Tuning an antibody Fv against a DUF739 family protein

The target, a DUF739 family protein from Bacillota, has this sequence: MTFNYNKLRRKIIEKFSTQLAFSRAMRVSERTLSLKLNGKIYFTQDEIALATELLGIPQEEIQVYFFTSKVQDD

The starting antibody Fv is: VH: EVKLEESGAELVRPGASVTLSCAASGYTFTYDDMHWVKQPPVGGLEWIGTLSPYSGRAAYNQNFKGRATLTADKSSSTAYMELRSLTSEDSAVYYCTRDYYSEDSEDHPADLAYWGQGTSVTVSS VL: DIQMTQSPSSLSASLGGKVTITCQSSQDIRGLLGWYQHKPGKGPRLLIHYASIRAPDIPSRFSGSGSGRDYSFSISNLEPEDTATYYCLQFWGVTDTFGAGTKLELK

Structure prediction before any mutation:
């Protein structure tokens, strides 16, 4: 299953201005964050918890940011 | 073996610019971010900024914003730092260091274990 | 930027003794702090990461602890090679910040 991170990307820019800045707060390389946001590798549970805290995402909204299924076009 | 080879010593005049280089080998250059650190002759270490060789994005210490530019050349696996509008306060040794992240690691905090040998910059008045 | 206050600025101690160095951050840094040893003519050496985890091949006489805004670093059973300047480095947020450093001399 692949996930759509468009809402997460908007939140990252809103709170951190750049993807590089957010990758620093997440303690991952900018490349690693790019791969996660593009669906090439997954976020771990600990990473979702940290990202939620850094971005001020309420617990009840985690599904919207991290578990929105990608709409397949083929 | 991971190696970070920095450019040679620089003697420059106040108001000039200098570009320092850091040639990386022994790992995939675009996989890890690169940091630059200042060691002044008096005082402590100062973090300058971080560059992603993957995207070319950089983040800077407030004290260096507008005066420092971090770049990289993927084809030569070389990171660069340009410092502009130099003063005697910029006389220091400048290090590059690799910020190691493992994508498969469960517990790998940032690990600045690999450092260049340092580049001495002297700004003569 | 996050401010780091490192104390003391210098220490003098005896061989076989113990010293403790502290860093306080201007905000909660979630344990994202390392301790580094710096000797003249060499690049810094990572001793402790994530506030308390020794780097590979670092002797157990080096230790770290702390959480939130308050962090401590200790060296026990001091040896002559421990003469150096020690720094904390915070990794929380967008920018990194070194403490001002602590110069350790053994007598």
């Amino acid at each position: 299953m692949t996930f759509n991170y468009n809402k997460l990307r908007r939140k990252i820019i809103e709170k951190f201005s750049t993807q590089l800045a957010f990758s620093r707060a997440m303690r991952v390389s900018e490349r690693t964050l790019s791969l996660k946001l593009n669906g090439k590798i997954y976020f771990t549970q600990d990473e979702i918890a940290l990202a939620t805290e850094l971005l001020g995402i309420p617990q009840e909204e985690i599904q919207v940011y991290f578990f929105t299924s990608k709409v397949q076009d083929d | 073996e991971v190696k970070l080879e920095e450019s040679g010593a620089e003697l420059v005049r106040p108001g000039a610019s200098v570009t320092l280089s850091c040639a990386a080998s022994g790992y995939t250059f675009t996989y890890d971010d690169m940091h630059w650190v200042k060691q002044p002759p008096v005082g402590g270490l100062e973090w300058i900024g971080t560059l992603s060789p993957y995207s070319g994005r950089a983040a800077y210490n407030q004290n260096f914003k507008g005066r420092a530019t971090l770049t990289a050349d993927k084809s030569s696996s070389t990171a660069y730092m340009e410092l502009r509008s130099l003063t005697s306060e910029d006389s220091a040794v400048y290090y590059c260091t690799r910020d190691y992240y493992s994508e498969d690691s469960e517990d790998h905090p940032a690990d600045l274990a690999y450092w260049g040998q340092g580049t001495s910059v002297t700004v003569s008045s | 930027d996050i401010q780091m206050t490192q104390s003391p600025s210098s220490l003098s101690a005896s061989l076989g003794g113990k010293v403790t160095i502290t860093c306080q951050s201007s905000q909660d840094i979630r344990g994202l702090l390392g301790w580094y040893q710096h000797k003249p003519g060499k690049g810094p050496r990572l001793l402790i990461h994530y506030a308390s985890i020794r780097a590979p091949d670092i002797p157990s006489r080096f230790s770290g602890s702390g959480s939130g805004r308050d962090y401590s670093f200790s060296i026990s059973n001091l040896e002559p090679e421990d003469t150096a300047t020690y720094y904390c480095l915070q990794f929380w947020g967008v920018t990194d910040t070194f403490g001002a450093g602590t110069k350790l001399e053994l007598k």

The site centres on the target's stretch from L20 to S34, where helices flank a short loop at R27 to S29. VH initially meets target L20, the loop, E30, R31 and S34, while VL meets A21, R24, R27 and, further along, L50, E53 and L54. Numbering runs sequentially along each chain, and each variant is built on the current lead, the best design so far. All structures and outcomes here are predictions from a model, and none has been checked at the bench.

What does VH S55T do? It makes the design less likely to bind, by the model. In CDR-H2, VH S55 hydrogen bonds to target E30, but with threonine the model cannot place the antibody reliably. The hydroxyl is still available, so the added methyl may crowd the loop or alter its shape. The starting design stays in front.

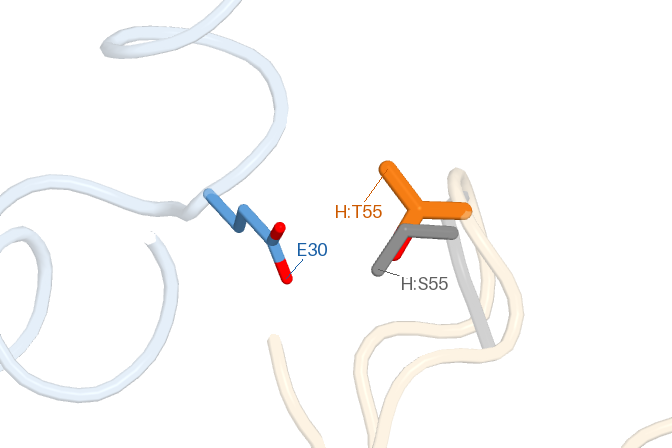
VH S55T beside target E30, with the old side chain in gray, the new one in orange and the target in blue. Dashes in these pictures mark polar contacts in a single prediction; the text follows the consensus of the predictions, so the two can differ.

How do VH Y31D, R57D and D107Y fare together with VL L32Y? This variant outperforms the start in silico and becomes the current lead. VH position 31 keeps its backbone hydrogen bond to target S29 and exchanges aromatic contact with target R31 for a salt bridge, a natural pairing for an exposed arginine. VL Y32 lies against target R27 as the leucine did, and VH position 107 makes no lasting contact either way. VH D57 still touches target L20 but replaces a salt bridge to E30 with a nearby like charge. The new salt bridge may outweigh that cost, though the credit belongs to the group.

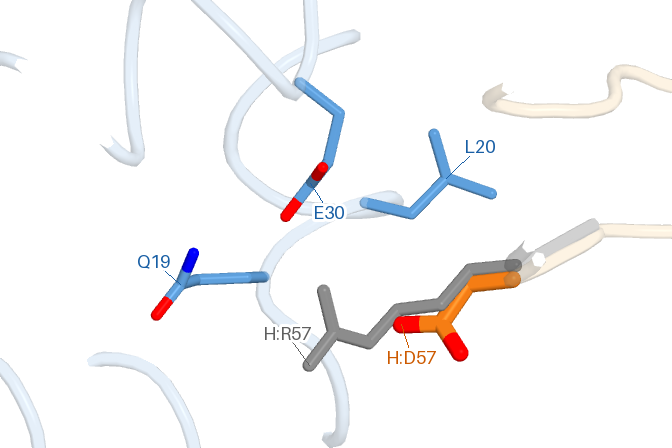
VH R57D with target Q19, L20 and E30.

What happens with VH Y54E plus VL R30Q and F91Y? Predicted affinity decreases sharply, and the model finds no convincing complex. In the current lead, VH Y54 rests against target R31 and S34, VL R30 pairs with target E53, and VL F91 holds target R27 through packing and a backbone hydrogen bond. A glutamate at VH 54 could be repelled by nearby target E30, but the three substitutions cannot be separated here.

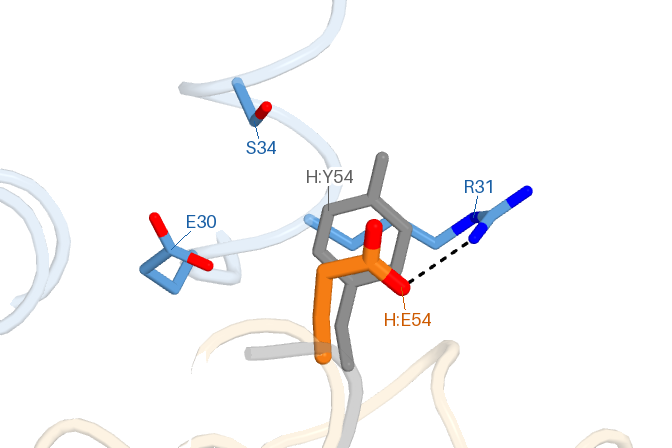
VH Y54E with target E30, R31 and S34.

What about VH Y54N alone? Predicted affinity is essentially unchanged, so the current lead stands. Asparagine gives up the tyrosine's contact with target S34, stays against R31, and hydrogen bonds to both E30 and R31. An amide can donate and accept, which suits neighbouring opposite charges. Meanwhile, VH S55 goes from hydrogen bonding with target E30 to simply touching it, so gains and losses may cancel.

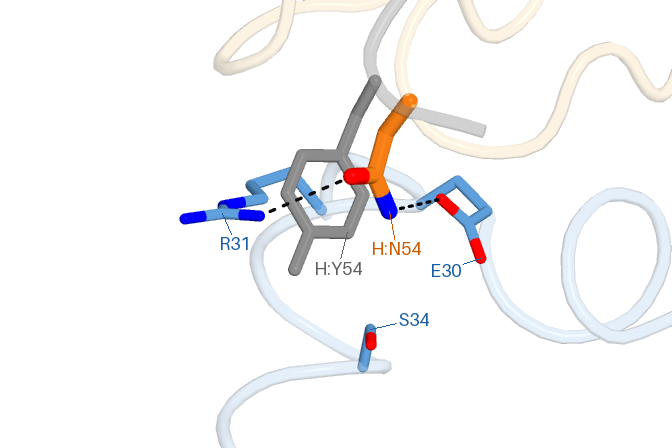
VH Y54N with target E30, R31 and S34.

Next, how does the model judge VH D99K with VL R30A and F91V? The variant underperforms and is dropped. VH D99 in CDR-H3 has no stable contact, but lysine there puts a positive charge near target R24. VH T50 loses its hydrogen bond to that arginine, and VH D33 loses its bond to the target E30 backbone. VL A30 cannot pair with target E53, and VL V91 only grazes target R27, although VL W92 moves in on it. Repulsion at R24 is one plausible cause among several.

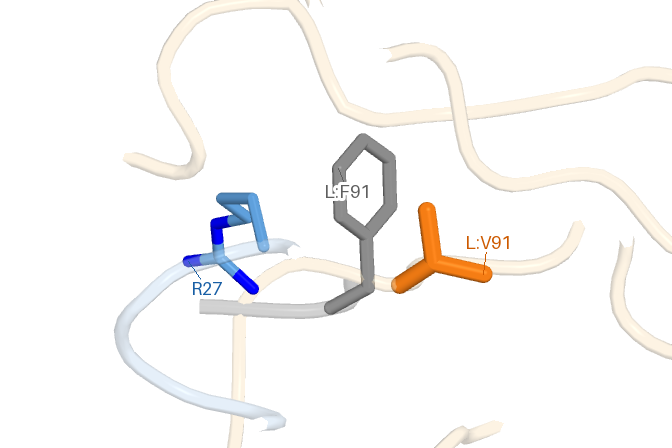
VL F91V beside target R27.

And VH T50S and D99E with VL Y32R and W92R? This variant is far less likely to bind, by the model, which settles on no dependable arrangement. The VH substitutions trim the threonine that hydrogen bonds to target R24 and lengthen a nearby acid. The VL substitutions replace aromatic rings lying against target R27 and against L50 and L54. Adding arginines opposite an already arginine-rich surface may be the larger problem.

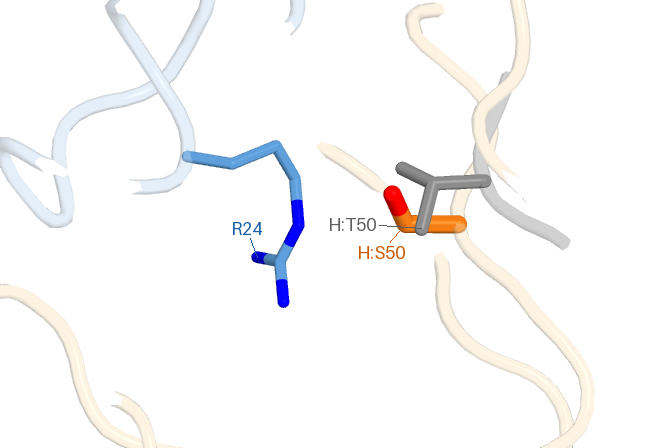
VH T50S beside target R24.

What comes of VH H108T and P109I with VL W92F? Predicted affinity increases, and all three are carried forward. Neither original CDR-H3 residue holds a steady contact, but VH T108 now meets target R27, and VH I109 nestles against R27 and V28 with a backbone-to-backbone hydrogen bond to R27. Replacing proline frees a backbone NH and may let the loop fit more closely. VL F92 lets go of target L50 and L54, which suggests that patch is dispensable.

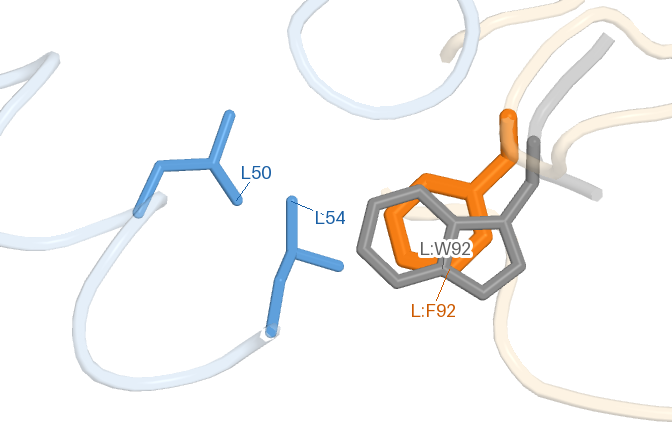
VL W92F with target L50 and L54.

How does VH Y54N behave alongside VH A58T and VL R30K and F91Y? The combination outperforms in silico and takes over as the current lead. VH N54 again hydrogen bonds to target E30 and R31. VH position 58 only brushes target L20 before and after, but VH T50, S55 and D57 gain contact with target L20, E30 and T18, respectively. VL K30 loses the salt bridge to target E53, and VL Y91 retains little of the hold on target R27. A snugger CDR-H2 may explain the gain. Since Y54N alone was neutral in an earlier lead, it cannot simply take the credit.

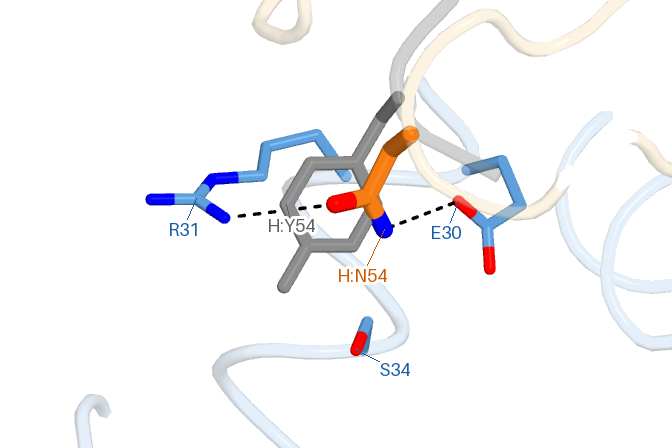
VH Y54N, as part of this combination, with target E30, R31 and S34.

What is the effect of VH D32F by itself? The design is more likely to bind, by the model, and the substitution is kept. The CDR-H1 aspartate only skims target S29, and phenylalanine makes no lasting target contact, so direct contacts do not explain the result. Elsewhere, VH T50 gains a hydrogen bond to target R24, perhaps because the ring helps seat the surrounding loops.

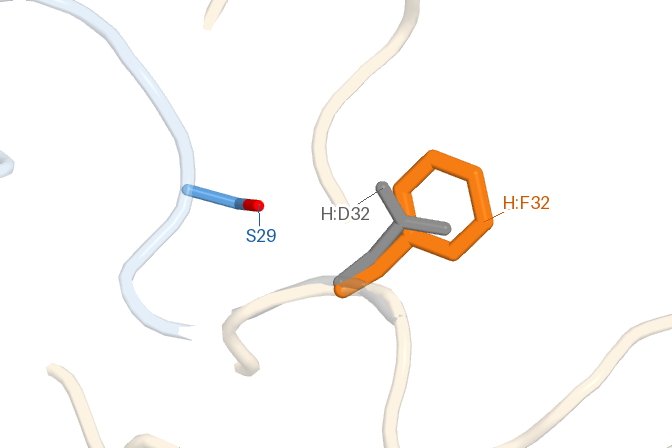
VH D32F near target S29.

Where do VH D57W and VL Y32D and G93F leave the design? It underperforms badly in silico, with no trustworthy binding geometry. By now, VH D57 sits against target T18 and L20 and hydrogen bonds to the backbone of Q19 and L20, an arrangement bulky tryptophan is unlikely to reproduce. VL Y32D removes a ring that both contacts and hydrogen bonds to target R27, while G93F adds bulk close to target R24 and A25. Any of these could be responsible.

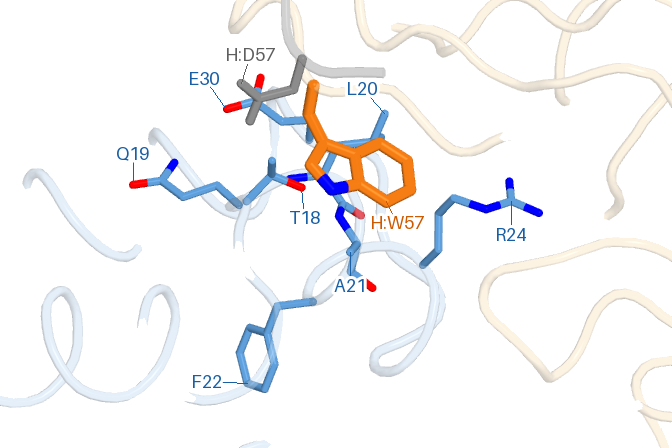
VH D57W laid onto the earlier design's pose, with target residues including T18, Q19, L20 and E30.

What if VH D31S, S52P and A59H are combined with VL T95R? Predicted affinity decreases steeply, and the docking becomes uncertain. Serine at VH 31 cannot form the salt bridge to target R31, and proline at VH 52 lacks the hydroxyl that bonds to target E30. VH A59 and VL T95 both lie at the fringe of target R24, where larger or positive side chains may fit poorly.

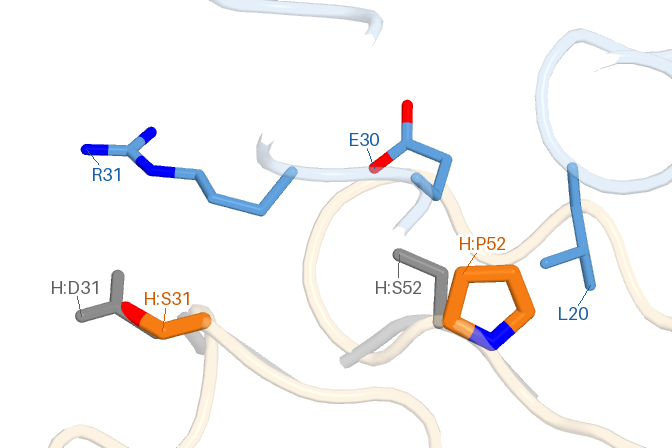
VH D31S and S52P laid onto the earlier design's pose, with target L20, E30 and R31.

How do VH T30N, L51E and N54Q perform with VL D96M? They leave the design less likely to bind, by the model. VH positions 30 and 51 remain marginal contacts. The longer VH Q54 keeps the hydrogen bond to target R31 but misses E30, and VL M96 gives up the salt bridge to target R24. VH D33 and D99 pair with that arginine instead, while VH T50 loses hold of it. The replacement salt bridges apparently do not make up for the losses.

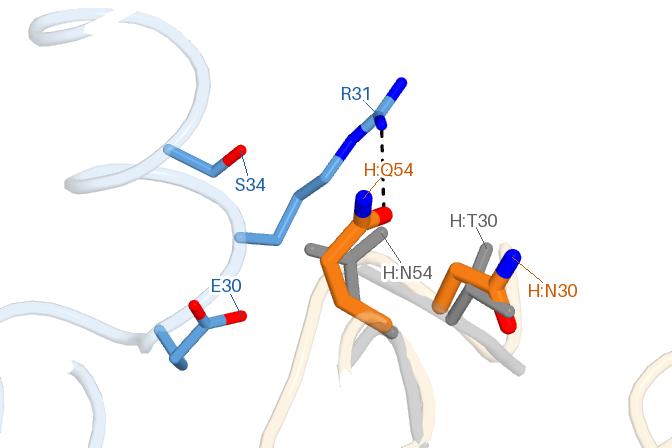
VH N54Q and T30N with target E30, R31 and S34.

What follows from VH T50S, D57N and D111Q? Predicted affinity decreases by a wide margin. VH S50 keeps the hydrogen bond to target R24 but loses L20. VH N57 removes the like charge near target E30, yet also loses the backbone hydrogen bonds to target Q19 and L20. In CDR-H3, VH Q111 drops the aspartate's salt bridge to target R24. Both acids may be doing work that similarly shaped amides cannot, though neither is tested alone.

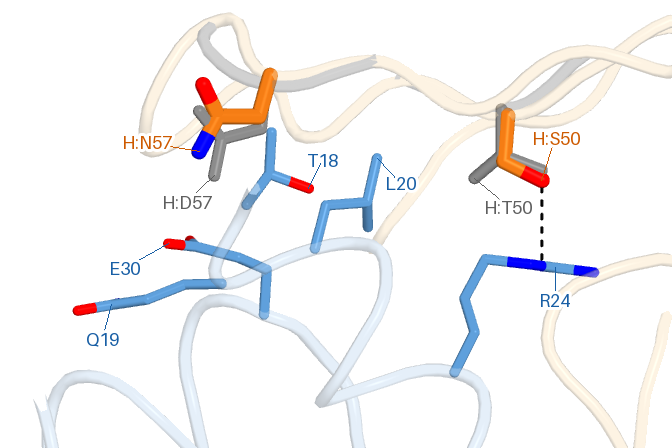
VH D57N and T50S with target T18, Q19, L20, R24 and E30.

What does the model make of VH D31R and S52E with VL Y91F? The variant underperforms heavily and yields no credible complex. The VH substitutions turn a salt bridge partner of target R31 into another arginine, and a hydrogen bond partner of target E30 into another glutamate. Those like-charge pairings are likelier culprits than VL F91, which earlier leads carried.

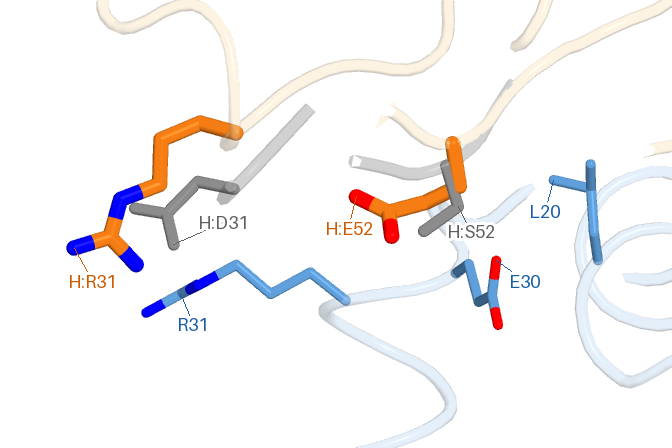
VH D31R and S52E with target L20, E30 and R31.

And what of VH T50E with VL Y32F, F92W and G93Q? The design is much less likely to bind, by the model, and its position on the target is unresolved. Glutamate might seem a good partner for target R24, but VH T50 also touches L20, where a longer, charged side chain may not fit. VL Y32F removes the hydroxyl available to bond with target R27. The other two substitutions enlarge CDR-L3, where VL F92 makes a backbone hydrogen bond to R27. The cause cannot be assigned to one change.

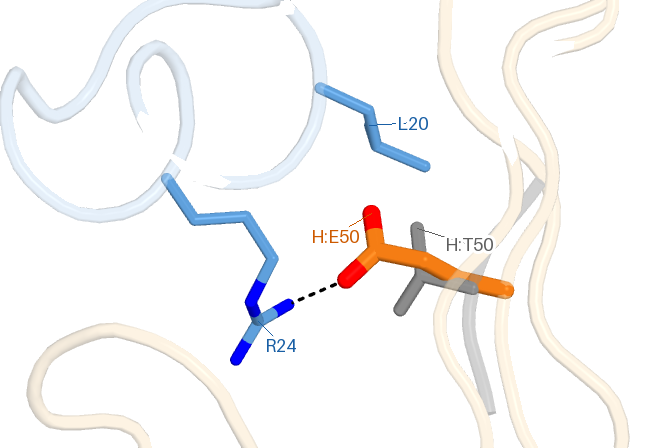
VH T50E with target L20 and R24.

The best design overall is the lead that gained VH D32F. It far outperforms the start in silico and has a confidently predicted interface. It carries VH Y31D, D32F, Y54N, R57D, A58T, D107Y, H108T and P109I, with VL R30K, L32Y, F91Y and W92F.

Its sequence is: VH: EVKLEESGAELVRPGASVTLSCAASGYTFTDFDMHWVKQPPVGGLEWIGTLSPNSGDTAYNQNFKGRATLTADKSSSTAYMELRSLTSEDSAVYYCTRDYYSEDSEYTIADLAYWGQGTSVTVSS VL: DIQMTQSPSSLSASLGGKVTITCQSSQDIKGYLGWYQHKPGKGPRLLIHYASIRAPDIPSRFSGSGSGRDYSFSISNLEPEDTATYYCLQYFGVTDTFGAGTKLELK

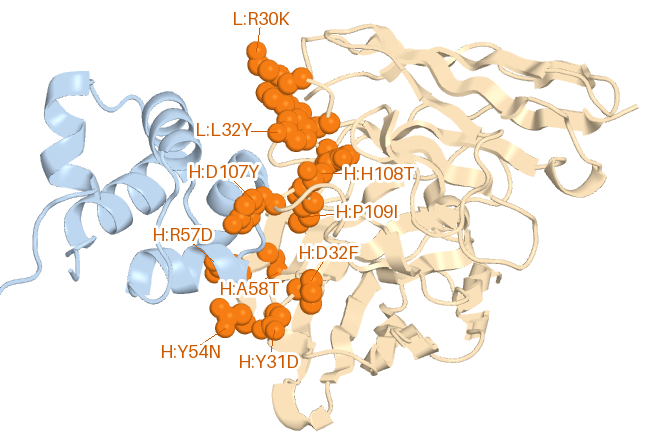
The final complex, with the target in pale blue, the binder in pale orange and side chains that differ from the start as orange spheres.

For this target, the predictions favor acids facing the arginines: VH D31 for target R31, and VH D111 and VL D96 for target R24, supported by a compact threonine at VH 50. Around target E30 they favor small polar residues, namely VH S52, N54 and S55, with VH D33 bonding to its backbone. VH D57 appears to earn its place through the target's Q19 and L20 backbone despite the nearby like charge. Target R27 suits a tyrosine at VL 32 and a backbone bond from VL 92, while VL V94 supplies a small hydrophobic partner for target F16 and A21. Phenylalanine is favored at VH 32, probably indirectly, and contacts with target L50, E53 and L54 seem optional.

Most of the warnings come from grouped substitutions and are therefore tentative. The predictions argue against positive charges near target R24, R27 and R31, glutamates beside target E30, removing the acids that anchor the interface, and added bulk at VH 50, 55 and 57 or VL 93.